# Minibinder replacements against an Acetobacter InsJ-like helix-turn-helix protein

The target is the insertion element IS150 protein InsJ-like helix-turn-helix domain-containing protein from Acetobacter.

Target sequence: MGSPLSLRDDHDSSELRRLARRSRNVGQSRRLLALAAIYDGASRGEAALLAGTDRQSIRDWVVRFNAAGPDGLVDRHGGDRKPA

Starting binder sequence: GPEEERDLRLAISAVEISMNSGERFRKGLRTSGKSAEELIEEQLAKAREKMIENGFSEEEIEANLALLRKFLEHIARALAAQ

None of these binders has been made or assayed, and every structure and outcome is a computed prediction.

Round 1. If E16P is made, the binder is predicted to bind far worse. Glu16, in binder helix 1, only grazes target Arg17, Arg21 and Leu33, and with proline there the binder has no reliable placement. Proline lacks a backbone amide hydrogen, so it probably distorts a helix that carries much of the interface. The starting design remains the running best.

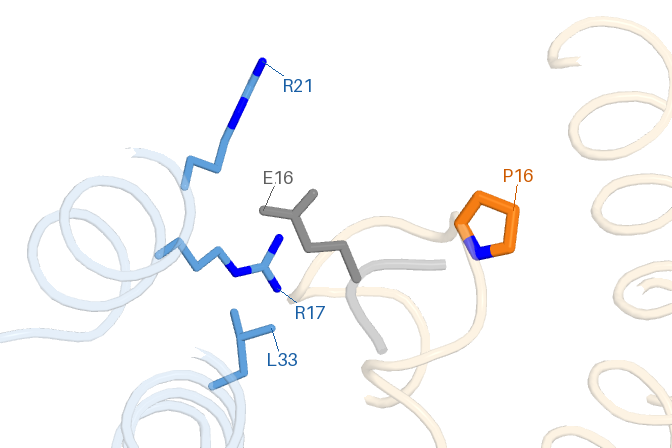
E16P laid onto the earlier design's pose, with the old side chain gray, the new one orange and target Arg17, Arg21 and Leu33 blue. Each close-up shows one of several predicted models, with close polar atoms joined by dashes; a bond that most other predictions lack is treated as absent in the text.

Round 2. The prediction for N20Q+A78H is a setback. Asn20 in binder helix 1 hydrogen-bonds to target Arg17, while Ala78 in helix 3 has no lasting contact. The variant's position on the target is uncertain. A disturbed hydrogen bond is one possible cause, but the replacements cannot be judged apart, and both are dropped.

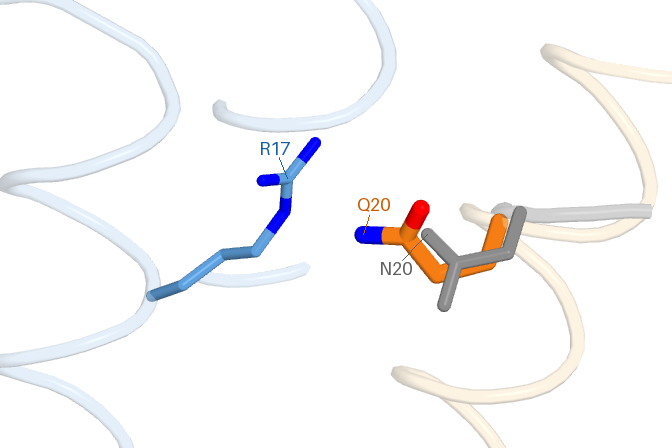
N20Q beside target Arg17.

Round 3. Variant L8M+H74E is predicted to bind more tightly than the running best. In binder helix 1, Met8 keeps leucine's contacts with target Arg24 and Val26 and also reaches Asn25. In helix 3, Glu74 rests on target Glu46 and Leu49 as histidine does, and adds a salt bridge to Arg55, although binder Arg77 now also lies near that positive charge. The wider packing, the charge pair or both may explain the gain. Both replacements are carried forward.

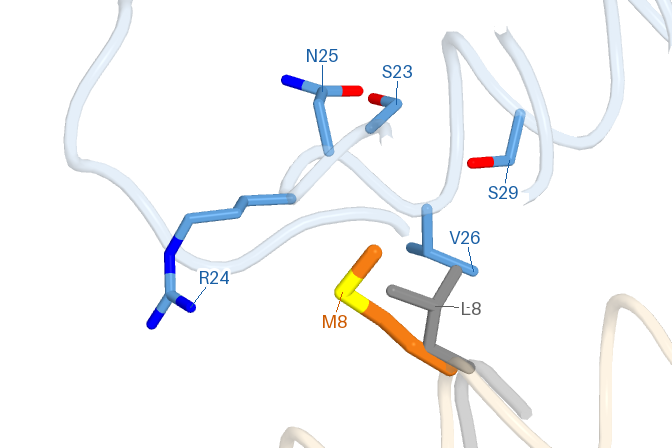
L8M with target Ser23, Arg24, Asn25, Val26 and Ser29.

Round 4. If E4R is made, the binder is expected to bind about equally well. Neither glutamate nor arginine holds on to the target from this position early in helix 1. Binder Arg77 no longer sits near target Arg55, but easing that like-charge approach brings no evident benefit. Glu4 stays.

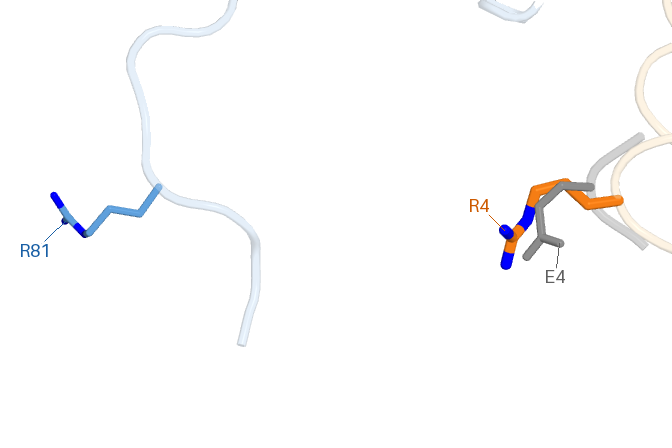
E4R with target Arg81.

Round 5. For E16N, the computed result is a large setback. In the running best, binder Glu16 forms a salt bridge with target Arg21, whereas the variant cannot be placed with confidence. Asparagine is shorter, uncharged and less suited to a helix, so it may cost both the bridge and some local stability. Glu16 is retained.

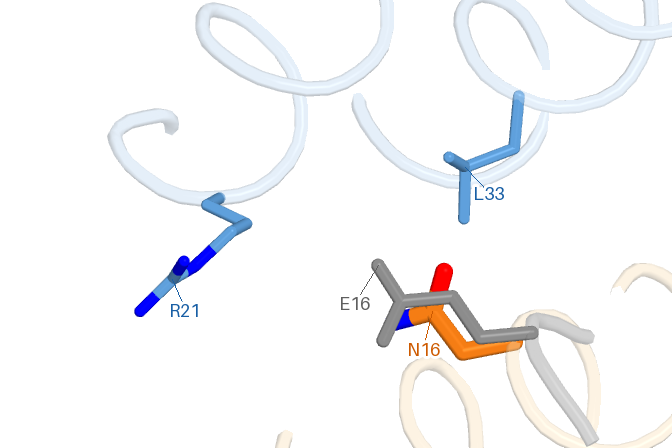
E16N near target Arg21 and Leu33.

Round 6. Variant I12V+F71L is modelled as on par with the running best. Ile12 in binder helix 1 lies against target Arg21 and Ser29, while the smaller valine only brushes Ser29 and Leu33. In helix 3, Leu71 keeps phenylalanine's contacts with target Glu46 and Leu49 but misses Leu50. A salt bridge appears between binder Glu23 and target Arg17, perhaps offsetting the thinner packing. Neither replacement is kept.

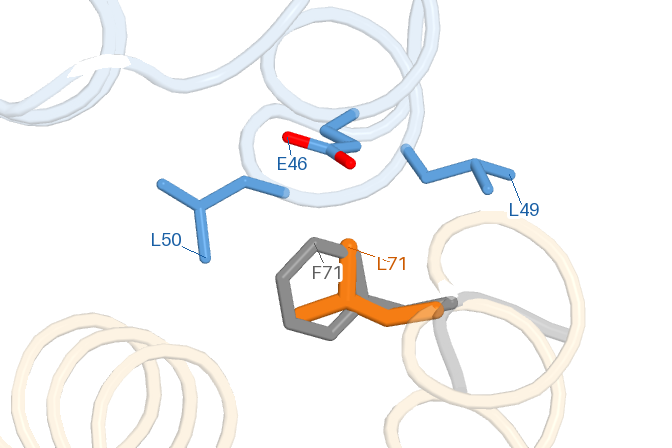
F71L with target Glu46, Leu49 and Leu50.

Round 7. If M19E+L67R is made, the binder is predicted to bind better. Met19 in binder helix 1 touches target Arg17, Ala37 and Leu50. Glutamate gives up Ala37, keeps Leu50 and forms a salt bridge with Arg17. In helix 3, where Leu67 has no stable contact, Arg67 reaches target Leu49 and Gly52 and hydrogen-bonds to the Leu49 backbone. Each new side chain combines packing with a polar interaction, so either could be responsible. Both join the running best.

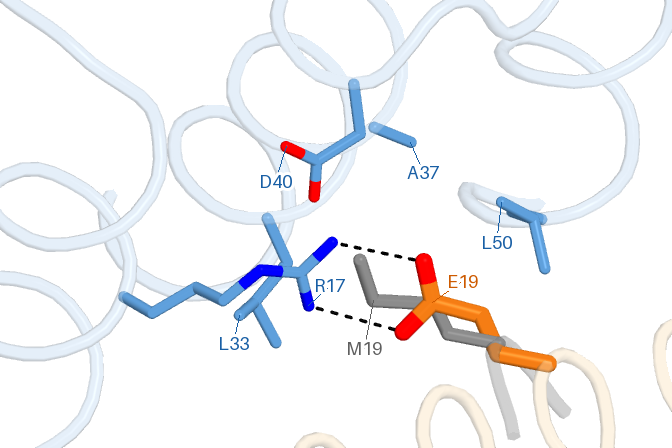
M19E among target Arg17, Leu33, Ala37, Asp40 and Leu50.

Round 8. The prediction for E19R is a large setback. Binder residue 19 loses its salt bridge to target Arg17 and its contact with Leu50, and now places a positive charge beside Arg17. Binder Met8 also leaves target Asn25, and binder Arg67 loses its hydrogen bond. Turning attraction into repulsion is the likely cause, and Glu19 stays.

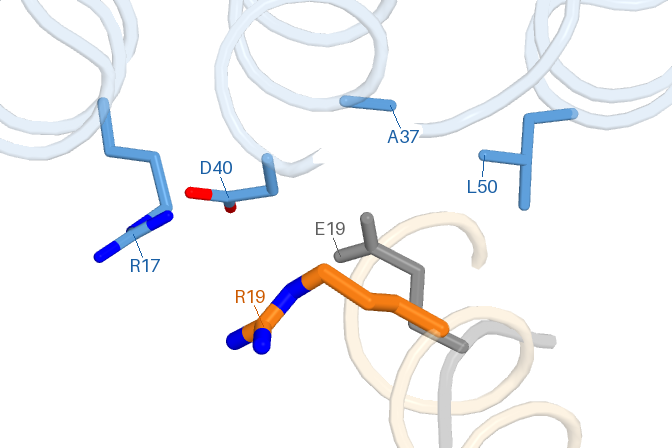
E19R with target Arg17, Ala37, Asp40 and Leu50.

Round 9. Variant F71L+E74D is predicted to bind much more loosely than the running best. Binder Phe71 covers target Glu46, Leu49 and Leu50, while binder Glu74 touches target Gly45, Glu46 and Leu49 and pairs with Arg55. No dependable pose emerges for the variant. Since F71L is tolerated in round 6, aspartate's shorter reach is a suspect, but the backgrounds differ and E74D is not isolated. Both are discarded.

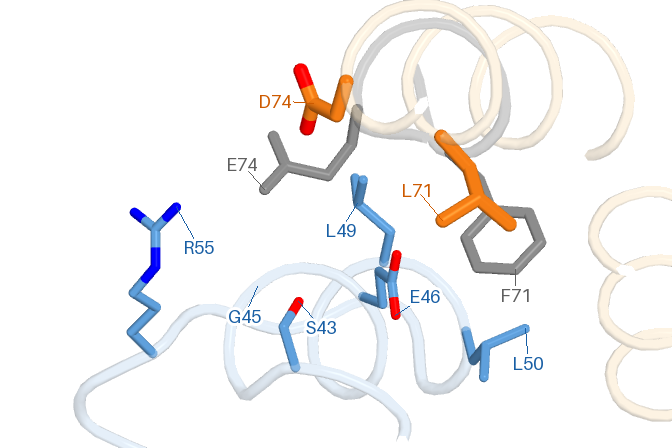
F71L+E74D with target Ser43, Gly45, Glu46, Leu49, Leu50 and Arg55.

Round 10. If V15F is made, the binder is expected to bind better. Val15 in binder helix 1 reaches only target Leu33, whereas phenylalanine spans Leu33, Ala34, Leu50 and Ala51. The ring appears to fill a nonpolar hollow that valine leaves mostly empty. The gain comes even though binder Arg67 loses its hydrogen bond to the target backbone. Phe15 is carried forward.

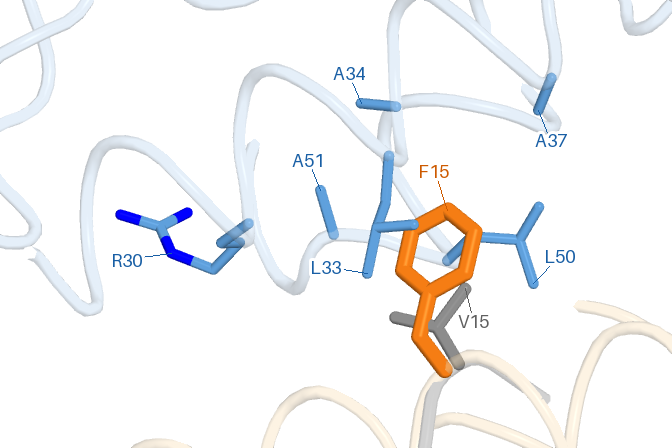
V15F among target Arg30, Leu33, Ala34, Ala37, Leu50 and Ala51.

Round 11. For A11L, the computed result is an improvement. Binder Ala11, one helical turn from Phe15, scarcely meets target Val26. Leucine settles against target Ser29, Arg30 and Leu33, plausibly extending the buried surface around the ring. Elsewhere, binder Ile75 gains contact with target Glu46, and binder Met8 parts from target Asn25. Leu11 joins the running best.

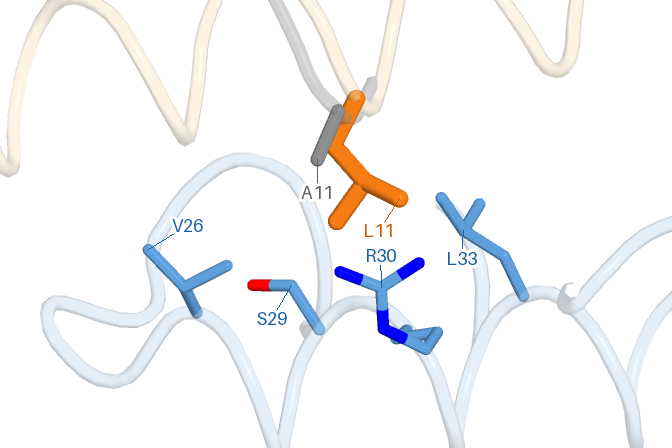
A11L with target Val26, Ser29, Arg30 and Leu33.

Round 12. Variant E19Q+R67M is modelled as binding more loosely than the running best. Binder Gln19 still touches target Leu50 but has no charge to pair with Arg17. Binder Met67 holds target Leu49 but not Gly52, and binder Met8 slips off target Arg24. The result fits a useful salt bridge at position 19, although either replacement could contribute. Neither is kept.

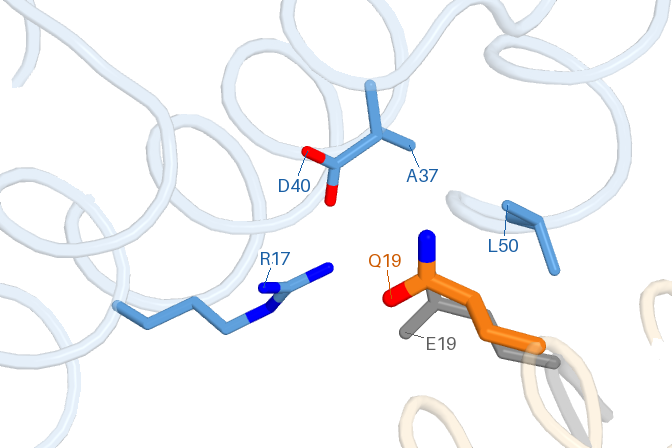
E19Q near target Arg17, Ala37, Asp40 and Leu50.

Round 13. If L11E is made, the binder is predicted to bind worse. Binder Glu11 touches target Val26 and Arg30 without forming a salt bridge, and gives up leucine's contacts with Ser29 and Leu33. Binder Ile12 and Phe15 pick up target Leu33 and Ala37 respectively, while binder Met8 and Lys70 lose target Ser29 and Leu49. A carboxylate seems a poor match for this partly nonpolar surface, despite the nearby arginine. Leu11 stays.

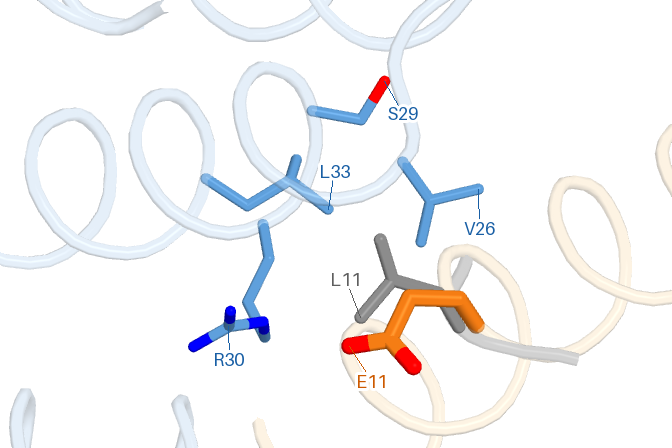
L11E beside target Val26, Ser29, Arg30 and Leu33.

Round 14. The prediction for R26E is a large setback. Arg26, late in binder helix 1, forms a salt bridge with target Glu46, and reversing its charge leaves the binding pose unresolved. Glutamate would face another acid in the earlier pose, so repulsion is a reasonable inference. Arg26 is retained.

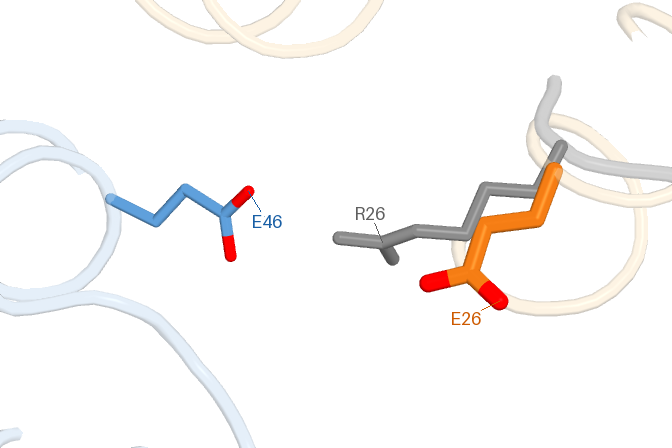
R26E laid onto the earlier design's pose, with target Glu46.

Round 15. Variant K70R is expected to bind on par with the running best. Lysine and arginine both lean on target Leu49 from binder helix 3, and the other contacts are unchanged. Either long, positive side chain appears able to supply this packing. The running best keeps Lys70.

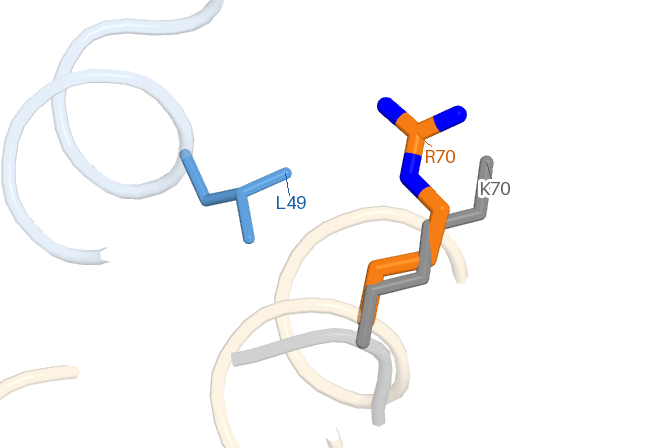
K70R beside target Leu49.

Round 16. If M8F+F15I is made, the binder is predicted to bind far worse. Binder Phe8 keeps target Val26 and Ser29 but loses Arg24. Binder Ile15 meets only target Leu33, leaving Ala34, Leu50 and Ala51. Between them, binder Leu11 loses target Ser29 and Leu33, and binder Ile12 loses target Arg21. Emptying the hollow would fit round 10, but the rigid ring at position 8 may also unseat helix 1. Both are dropped.

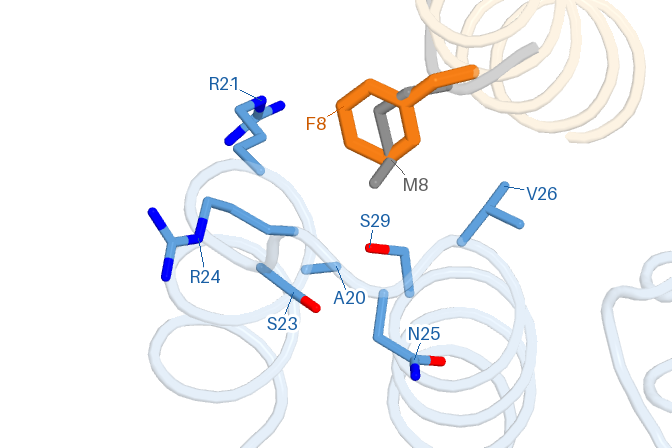
M8F with target Ala20, Arg21, Ser23, Arg24, Asn25, Val26 and Ser29.

Round 17. For L11Y, the computed result is a setback. Binder Tyr11 keeps target Arg30 and Leu33 but loses Ser29, and neighbouring binder Phe15 trades target Ala51 for Ala37. The larger side chain may crowd Phe15, which suggests that position 11 rewards fit more than bulk. Leu11 stays.

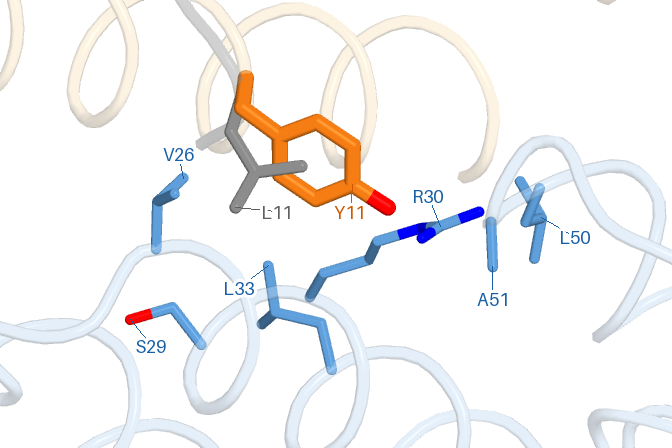
L11Y among target Val26, Ser29, Arg30, Leu33, Leu50 and Ala51.

Round 18. Variant R26K+Q43E is modelled as on par with the running best. Binder Lys26 does not maintain arginine's salt bridge to target Glu46, and position 43 in helix 2 has no persistent target contact in either form. Unless Q43E compensates indirectly, the bridge looks dispensable, which points to repulsion as the trouble in round 14. Neither replacement is kept.

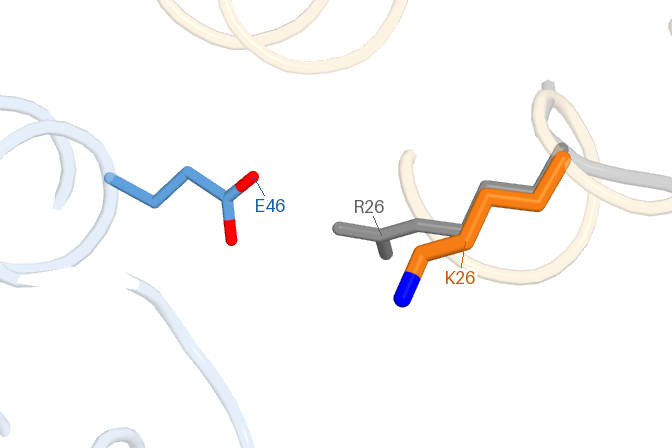
R26K with target Glu46.

Round 19. If E19D is made, the binder is predicted to bind far worse. Binder Asp19 preserves the salt bridge to target Arg17 but no longer touches Leu50. Binder Phe15 also loses target Ala34, and binder Phe71 loses target Leu49. Glutamate's extra methylene probably allows the charges to pair without disturbing the surrounding packing. Glu19 is retained.

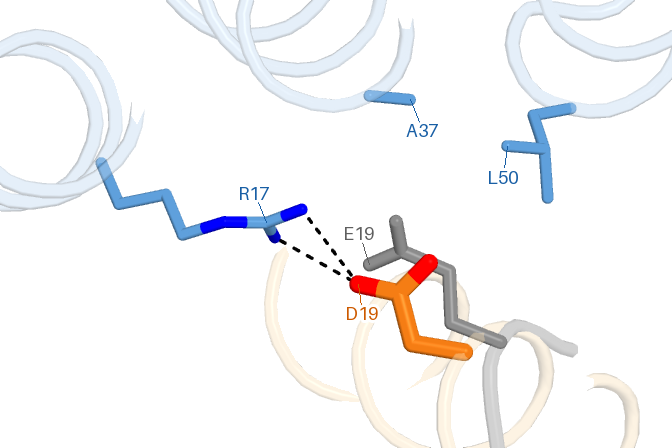
E19D near target Arg17, Ala37 and Leu50.

The overall best is the design from round 11, which carries L8M+A11L+V15F+M19E+L67R+H74E. It is predicted to bind far better than the starting design, and its interface is modelled with confidence.

Final binder sequence: GPEEERDMRLLISAFEISENSGERFRKGLRTSGKSAEELIEEQLAKAREKMIENGFSEEEIEANLARLRKFLEEIARALAAQ

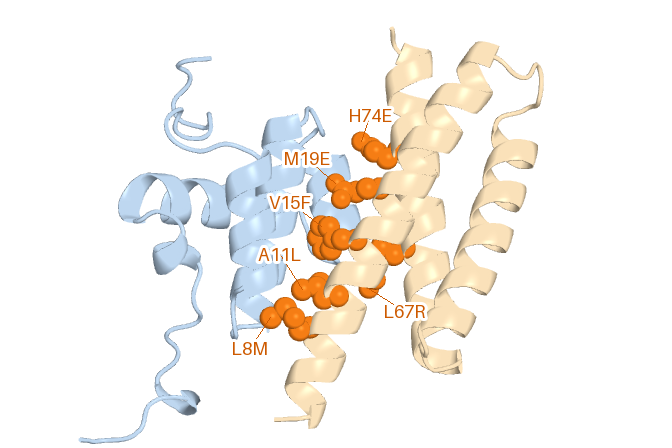
The whole final complex, with the target pale blue, the binder pale orange and the side chains that differ from the start as orange spheres.

Against this target, the predictions favor a nonpolar centre on binder helix 1, flanked by matched charges. Position 15 does best with phenylalanine spanning target Leu33, Ala34, Leu50 and Ala51. Position 11 prefers a medium-sized aliphatic side chain, with leucine ahead of alanine, glutamate and tyrosine. Binder Met8 and Ile12 continue the packing toward target Arg21, Arg24 and Val26. Glutamates at binder positions 16 and 19 pair with target Arg21 and Arg17 respectively, and at 19 length appears to matter as well as charge.

On helix 3, the favored design gathers Arg67, Lys70, Phe71, Glu74 and Ile75 around target Glu46 and Leu49, with Glu74 also bridging to target Arg55. Support for binder Met8, Arg67 and Glu74 is less direct, since each arrives with another replacement. Binder position 70 accepts lysine or arginine, and position 26 apparently does too. The predictions argue against proline or asparagine at 16, arginine or aspartate at 19 and glutamate at 26, and against the pairs M8F+F15I, F71L+E74D, E19Q+R67M and N20Q+A78H.